# Designing an antibody Fv against the S4 domain of tyrosine--tRNA ligase

The target is the S4 RNA-binding domain of tyrosine--tRNA ligase from Clostridium botulinum.

Target sequence: STVLDIIAKTKIVPSKKEGRRLIEQGGLSINGEKIIDLTRTLNEDDFEDGSALIKRGKKNYNKIE

Starting Fv, numbered sequentially along each chain: VH: EVQLVESGGGLVQPGGSLRLSCATSGYTARVDYFHWMRQAPGKGLEWVAGIKRRSGKTSHNQRFMDRFTISVDKSTSTAYMQMNSLRAEDTAVYYCARFFIVEDGNTVSEFYVWGQGTLVTVSS VL: DIQMTQSPSSLSASVGDRVTITCRASQDIYNDLNWYQQKPGKAPKLLIYYADDLESGVPSRFSGSGSGTDYTLTISSLQPEDFATYYCQQDLNQRWTFGQGTKVEIK

Structure prediction before any mutation:
Amino acid sequence: STVLDIIAKTKIVPSKKEGRRLIEQGGLSINGEKIIDLTRTLNEDDFEDGSALIKRGKKNYNKIE
Amino acid sequence: EVQLVESGGGLVQPGGSLRLSCATSGYTARVDYFHWMRQAPGKGLEWVAGIKRRSGKTSHNQRFMDRFTISVDKSTSTAYMQMNSLRAEDTAVYYCARFFIVEDGNTVSEFYVWGQGTLVTVSS
Amino acid sequence: DIQMTQSPSSLSASVGDRVTITCRASQDIYNDLNWYQQKPGKAPKLLIYYADDLESGVPSRFSGSGSGTDYTLTISSLQPEDFATYYCQQDLNQRWTFGQGTKVEIK
């Protein structure tokens, strides 16, 4: 699954439309790496201690388990 | 307090090799990247390579890929750079830097830490 | 890779002057832009991260601005201790590139 699909499914963003806008604006990071490619998938390397650390904007953090 | 200490620099003849070390004396972080930079005398900063500590995934400046390789000891949070086939133009101060993310309850903080550098001199 | 072009290469200014250094990226870097100060014989010191966030302990006379490809470091009132070389650095996707540096000299 793409990162976009997952952040919408887990309600980190309210919809795929809002998730797409966030990614295109450079407002989403995983483990300190900015996501700008809408086709980027979530891989095993993204999980640290059983979770991936998602940053939305400057200060909003969430985990995906 | 987190500190980085580079070591392994010194005088080496052209064609020689050196292994640089970058050790941390601090917090072990879940998100943790090490980077190597260099600065030749009178010149600017140049990024050489980076490595994600936990996965060992690397990124490289293509100028150095054939001669310089990086690795990490995950258990000690020590990064290494093996430099082979050294040339006079590789004479520089080599810096290690660390980007890491610390979680403390609901607070998440990002840190950049630099070492003080280690001098590599390549001279016949 | 992303190229970073700083301007000017050097400047001279008096204590109290407002100093502006610019940095242009070859593509959008989404505010993943840091500014460093380096004094002779010392490691670079982080001043600004994420384009406009001031690092802890850095004097408030330093500020960052910009977005997209164009970024600026401003020193609002130059002090004698601000003699140094300044570098911008992008860290998009943990691949770093630096500008060539700006040497600031005190008249």

All structures and binding effects here are computed estimates, which only experiments could confirm.

## CDR-H3 and CDR-L2

Step 1 changes heavy glutamate 110 to tryptophan in CDR-H3 and light aspartate 53 to lysine in CDR-L2. The pair is predicted to be strongly deleterious. In the parent sequence, the best design so far, heavy Glu110 forms a salt bridge with target Lys55 and a hydrogen bond with Tyr61, while light Asp53 pairs with target Lys58. The variant has no reliable modelled pose, plausibly because these lysines lose their acidic partners and one now faces another positive charge.

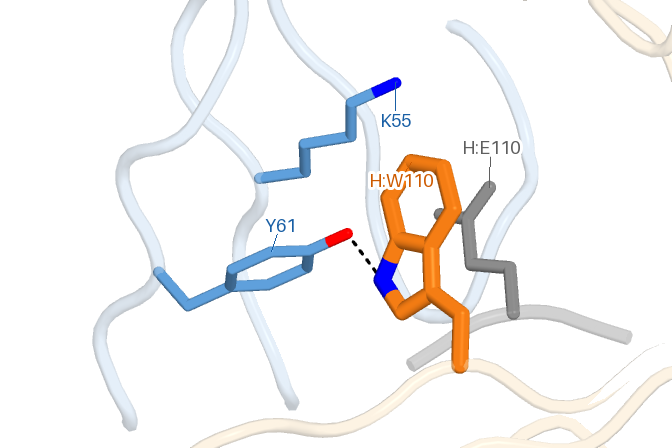
Heavy glutamate 110 to tryptophan near target Lys55 and Tyr61, with the old side chain gray, the new one orange and target residues blue. The close-ups each come from a single predicted structure, whose polar contacts are dashed; the text follows the consensus of the predictions, so the two can differ.

## Around CDR-H2

Step 2 changes heavy lysine 52 to arginine and heavy serine 55 to arginine, both in CDR-H2, and is predicted to be beneficial. Arg52 keeps the lysine's bonds to target Glu48 and the Asp45 backbone, and adds packing. Where Ser55 only grazed target Asp45, Arg55 packs against it, pairs with Glu48 and hydrogen-bonds to the backbone of Glu44 and Phe47. Arginine's long reach and broad, charged tip seem well suited to this acidic patch. Both changes are kept.

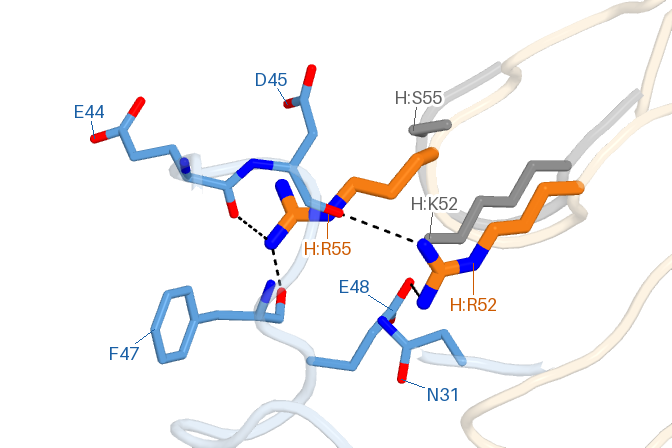
Heavy lysine 52 and serine 55 to arginine, with target Asn31, Glu44, Asp45, Phe47 and Glu48.

In step 3, heavy threonine 58 to isoleucine, beside the CDR-H2 arginines, joins heavy valine 102 to glutamate in CDR-H3. The result is superior by the score and becomes the parent sequence. Neither position touches the target consistently before or after, so the contacts do not explain the gain.

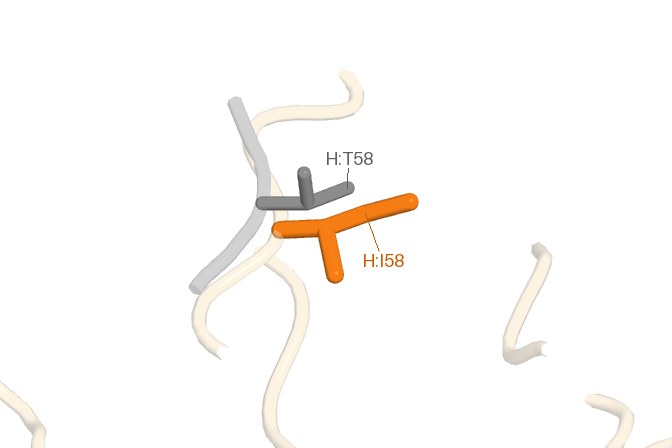
Heavy threonine 58 to isoleucine, with no target residue close enough to draw.

Step 4 takes heavy arginine 52 to lysine and heavy arginine 55 to serine, giving what is expected to be a weaker binder. Lys52 holds only the salt bridge to target Glu48, and Ser55 loses its hold on the patch. This reversal supports the value of the arginine pair without separating their contributions.

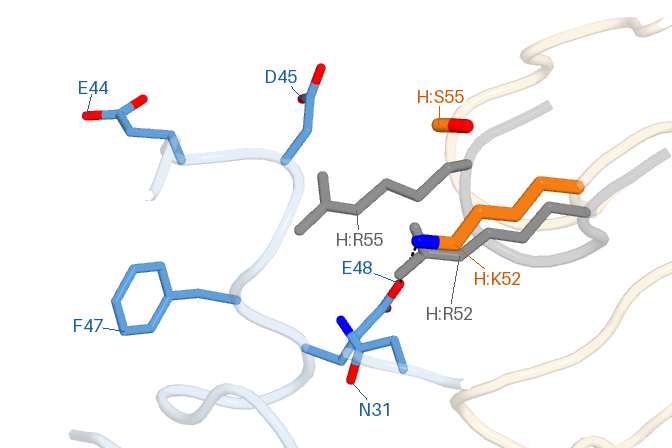
Heavy arginine 52 to lysine and arginine 55 to serine, with target Asn31, Glu44, Asp45, Phe47 and Glu48.

## CDR-L1, CDR-L3 and the heavy-chain loops

Step 5 changes light tyrosine 30 to lysine in CDR-L1 and light leucine 92 to asparagine in CDR-L3. It is inferior by the score. Tyr30 lies against target Gly26, Lys34 and Ile36; the lysine leaves the latter two and bonds to the Glu24 backbone. Asn92 only brushes target Lys34, which the leucine packed against. The new polar bond probably cannot repay the lost nonpolar contact.

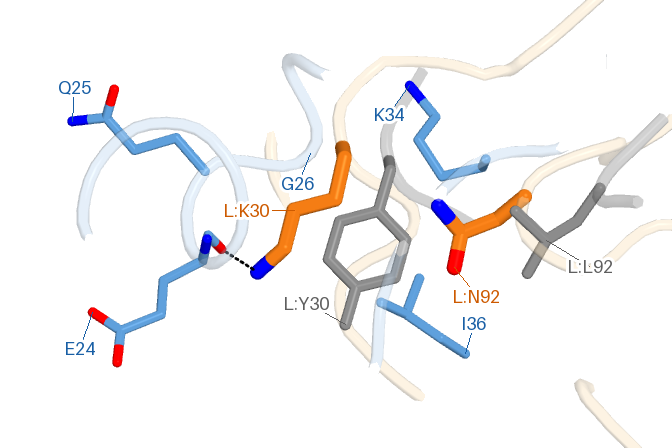
Light tyrosine 30 to lysine and leucine 92 to asparagine, with target Glu24, Gln25, Gly26, Lys34 and Ile36.

Heavy arginine 55 to tyrosine and light glutamine 94 to aspartate, in CDR-L3, make up step 6, which is predicted to be strongly deleterious. Tyr55 keeps a hydrogen bond to the target Phe47 backbone but cannot form the arginine's salt bridges to Asp45 and Glu48. Asp94 drops the glutamine's bond to the target Gly32 backbone. Either loss could contribute.

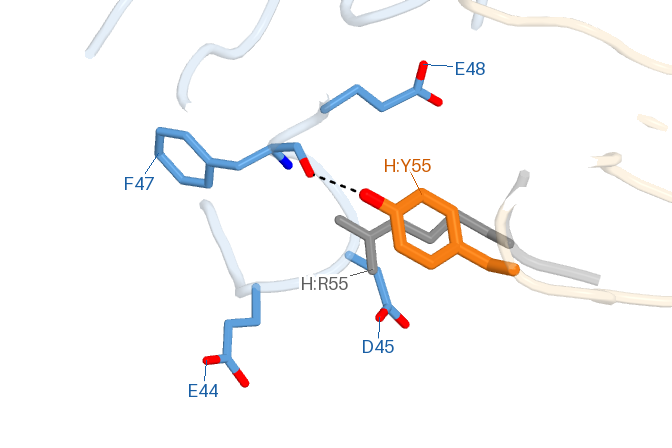
Heavy arginine 55 to tyrosine, with target Glu44, Asp45, Phe47 and Glu48.

Step 7 combines heavy phenylalanine 111 to asparagine in CDR-H3 with light glutamine 94 to phenylalanine. This design is expected to be a stronger binder and is carried forward. Heavy position 111 has no lasting target contact in either form, and light Phe94 gives up the bond to target Gly32, which therefore appears dispensable. Heavy Arg30 gains packing on target Asp49, but the contacts offer no clear explanation.

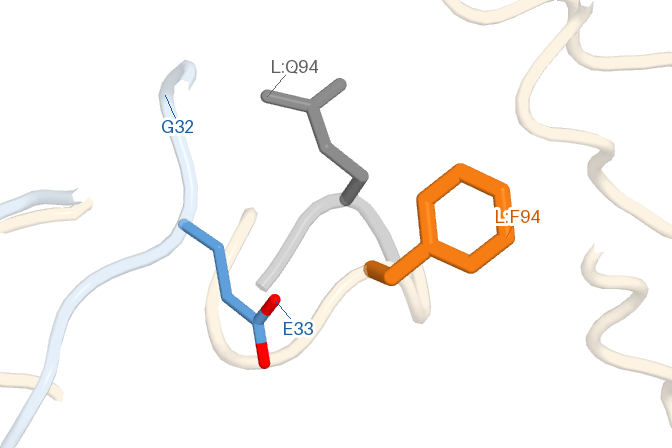
Light glutamine 94 to phenylalanine, with target Gly32 and Glu33.

Step 8, heavy phenylalanine 99 to threonine in CDR-H3 with light tyrosine 30 to arginine, is far inferior by the score. The small threonine loses the ring's contact with target Gly32. Light Arg30 preserves the tyrosine's packing partners and adds backbone hydrogen bonds, but light Asp32 loses its salt bridge to target Lys34. Lost packing and an extra positive charge beside that lysine are both plausible causes.

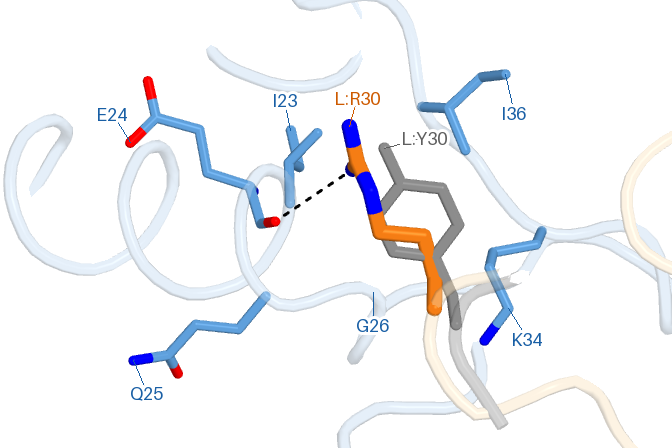
Light tyrosine 30 to arginine, with target Ile23, Glu24, Gln25, Gly26, Lys34 and Ile36.

Step 9 changes heavy isoleucine 101 to threonine in CDR-H3 and light tyrosine 30 to phenylalanine, and is predicted to be deleterious. Phe30 retains the tyrosine's packing and also meets target Gln25. The shorter, more polar Thr101 no longer rests on target Asn31 and Leu53, making it the likelier cause, although neither change is tested alone.

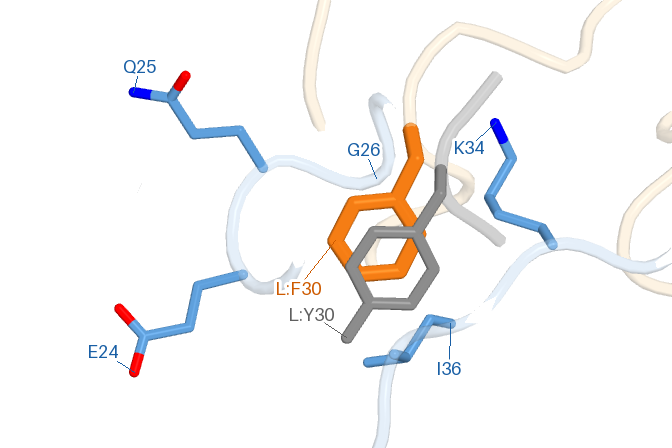
Light tyrosine 30 to phenylalanine, with target Glu24, Gln25, Gly26, Lys34 and Ile36.

## CDR-H1, CDR-H2 and the surrounding loops

In step 10, heavy arginine 30 to leucine in CDR-H1 accompanies light tyrosine 50 to leucine in CDR-L2. A weaker binder is expected. Heavy Arg30 hydrogen-bonds to target Ser51 and the Glu48 backbone, though it sits near the like charge of Lys63. Leucine packs on target Leu53 and Lys63 but cannot make those side-chain bonds, and heavy Arg55 also loses its salt bridges. Light position 50 has little contact either way. The polar network seems worth more than the new packing.

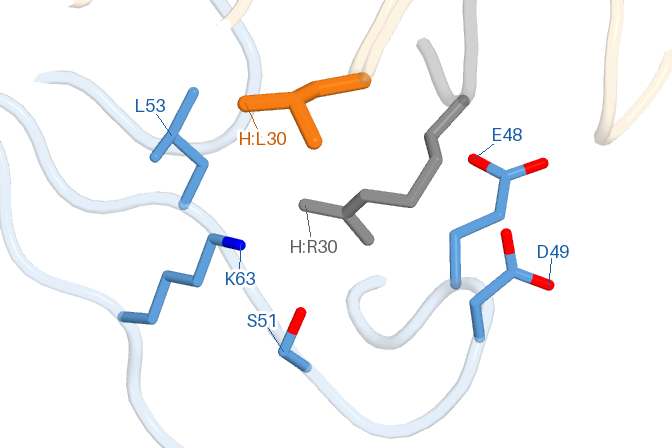
Heavy arginine 30 to leucine, with target Glu48, Asp49, Ser51, Leu53 and Lys63.

Step 11 changes heavy arginine 55 to leucine and, in CDR-H3, heavy serine 109 to aspartate. The predicted effect is strongly deleterious. Leu55 still packs on target Asp45 but offers neither charge nor side-chain hydrogen bonds, suggesting that bulk alone is insufficient here. Asp109 loses only a glancing contact with target Tyr61.

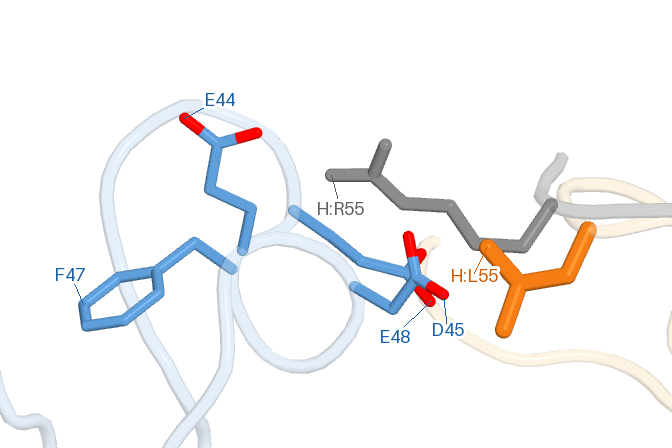
Heavy arginine 55 to leucine, with target Glu44, Asp45, Phe47 and Glu48.

With heavy arginine 52 to glutamate and heavy arginine 55 to glutamate, step 12 is expected to be a much weaker binder. The modelled complex has no dependable pose. Carboxylates replace the partners of target Asp45 and Glu48, so attraction probably turns into repulsion.

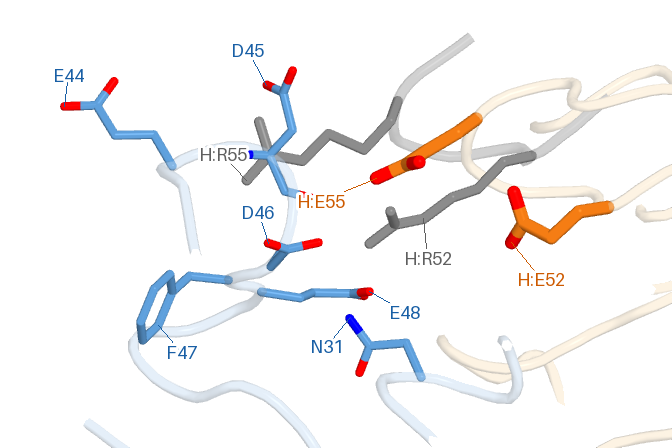
Heavy arginines 52 and 55 to glutamate, with target Asn31, Glu44, Asp45, Asp46, Phe47 and Glu48.

Step 13 pairs heavy arginine 55 to serine with heavy isoleucine 101 to leucine and is far inferior by the score. Ser55 falls short of the acidic patch, while heavy Arg52 and Arg54 each lose a bond there, hinting that these arginines support one another. Leu101 keeps target Leu53 but loses Asn31.

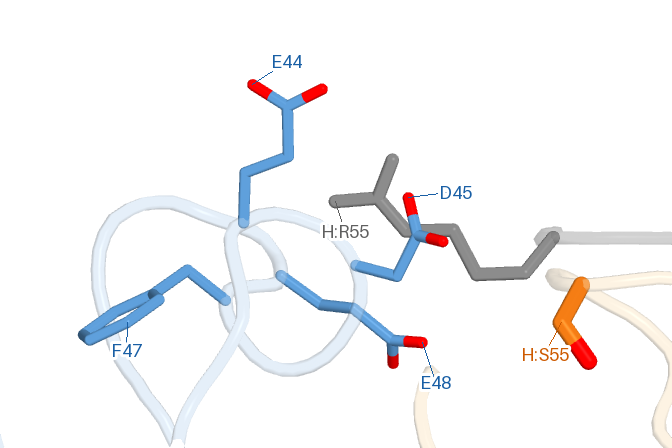
Heavy arginine 55 to serine, with target Glu44, Asp45, Phe47 and Glu48.

Step 14 changes heavy tyrosine 33 to arginine in CDR-H1 and light asparagine 93 to leucine in CDR-L3. It is predicted to be strongly deleterious. Locally both look productive: Arg33 keeps the bond to the target Asn31 backbone and adds one to Gly32, while Leu93 trades a faint touch on target Lys34 for packing on Ile36. However, heavy Arg52 abandons target Asp45 and Glu48 for Glu33. An additional arginine may thus disturb an existing network.

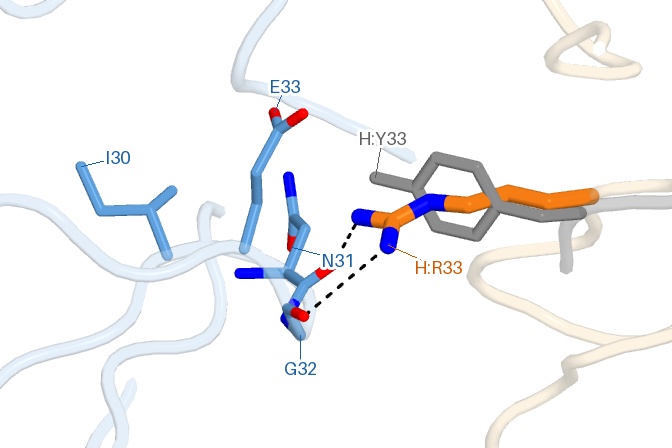
Heavy tyrosine 33 to arginine, with target Ile30, Asn31, Gly32 and Glu33.

For step 15, heavy arginine 55 to serine with light tyrosine 50 to histidine, a much weaker binder is expected. His50 gains a hydrogen bond to target Lys55, where the tyrosine had no stable contact. That apparently cannot offset Ser55 leaving the acidic patch and heavy Arg52 releasing the target Asp45 backbone.

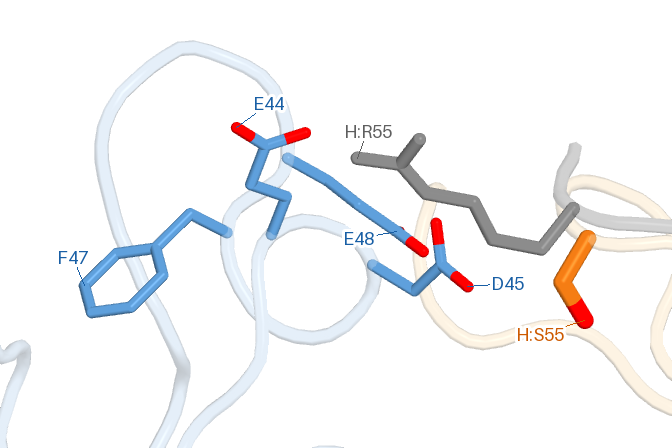
Heavy arginine 55 to serine, with target Glu44, Asp45, Phe47 and Glu48.

Step 16 changes heavy arginine 54 to histidine and heavy arginine 55 to tyrosine, and is inferior by the score. His54 packs on target Glu48 and bonds to the Phe47 backbone, while Tyr55 rests on Asp45. The rings preserve some contact, but the salt bridges from these positions to target Asp45, Glu48 and Asp49 vanish, which probably accounts for the decline.

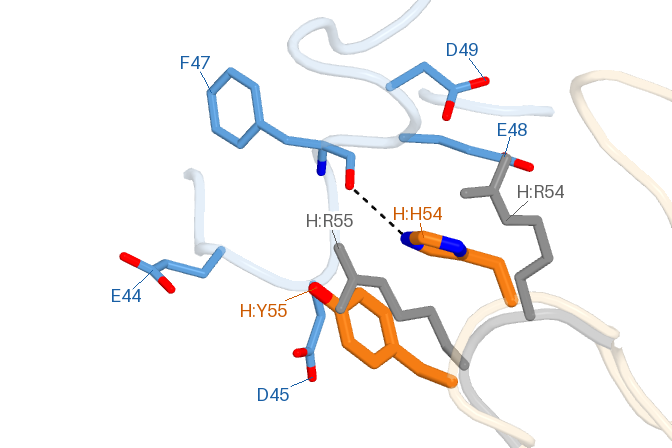
Heavy arginine 54 to histidine and arginine 55 to tyrosine, with target Glu44, Asp45, Phe47, Glu48 and Asp49.

Step 17 changes heavy valine 31 to isoleucine in CDR-H1 and heavy lysine 57 to arginine in CDR-H2. The pair is predicted to be beneficial and is kept. Isoleucine retains target Asn31 and, with its extra carbon, also reaches Leu53. Arg57 forms a salt bridge with target Glu33, which the lysine did not hold steadily in the parent sequence, and heavy Tyr33 also bonds to Glu33. Both substitutions preserve chemical character while extending reach, and either may supply the gain.

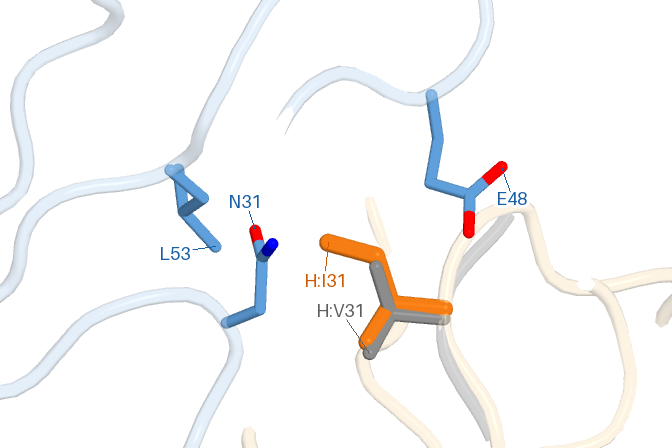
Heavy valine 31 to isoleucine, with target Asn31, Glu48 and Leu53.

Step 18, heavy isoleucine 31 to valine with heavy arginine 54 to asparagine, is expected to be a weaker binder. Valine loses target Leu53. Asn54 hydrogen-bonds to target Glu48, but a neutral amide cannot replace the salt bridges to Glu48 and Asp49. Both losses plausibly matter.

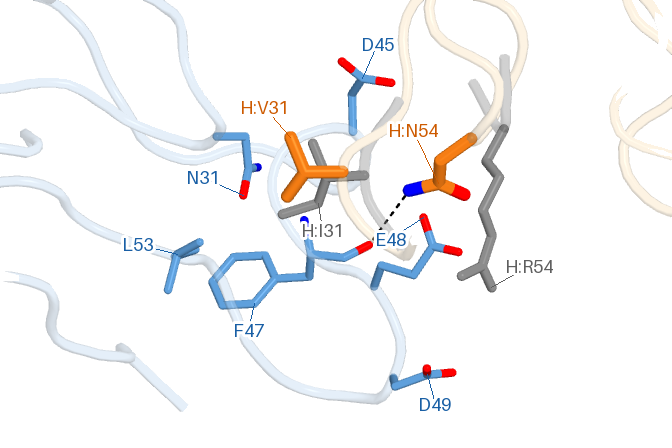
Heavy arginine 54 to asparagine and isoleucine 31 to valine, with target Asn31, Asp45, Phe47, Glu48, Asp49 and Leu53.

## The whole interface

The best design comes from step 17. It is far superior to the start by the score, and its interface is predicted with confidence. It carries heavy Ile31, Arg52, Arg55, Arg57, Ile58, Glu102 and Asn111, plus light Phe94.

Final Fv: VH: EVQLVESGGGLVQPGGSLRLSCATSGYTARIDYFHWMRQAPGKGLEWVAGIRRRRGRISHNQRFMDRFTISVDKSTSTAYMQMNSLRAEDTAVYYCARFFIEEDGNTVSENYVWGQGTLVTVSS VL: DIQMTQSPSSLSASVGDRVTITCRASQDIYNDLNWYQQKPGKAPKLLIYYADDLESGVPSRFSGSGSGTDYTLTISSLQPEDFATYYCQQDLNFRWTFGQGTKVEIK

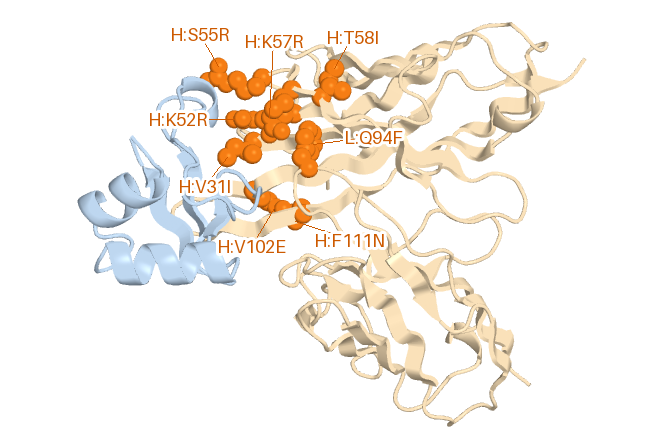
The final complex, with the target pale blue, the binder pale orange and side chains that differ from the start as orange spheres.

The predictions favor matching charge region by region. Arginines at heavy 52, 54 and 55 engage the target's acidic stretch from Glu44 to Asp49, supported by heavy Arg30 at target Ser51 and heavy Arg57 at target Glu33. Target lysines call for acids: heavy Glu103 for Lys63, heavy Glu110 for Lys55, light Asp32 for Lys34, and light Asp52 and Asp53 for Lys58.

Among these charges, the predictions favor well-fitted nonpolar and aromatic side chains. Heavy Ile31 and Ile101 cover target Asn31 and Leu53, heavy Phe99 lies on Gly32, and heavy Tyr33 bonds to Asn31 and Glu33. Light Tyr30 and Leu92 pack around target Lys34.

They disfavor neutralizing or reversing the CDR-H2 arginines, especially heavy Arg55, as well as removing acids opposite the target's lysines, shrinking packing residues, or adding positive charge at light 30 or heavy 33. Because every step combines changes, these preferences for individual positions remain inferences.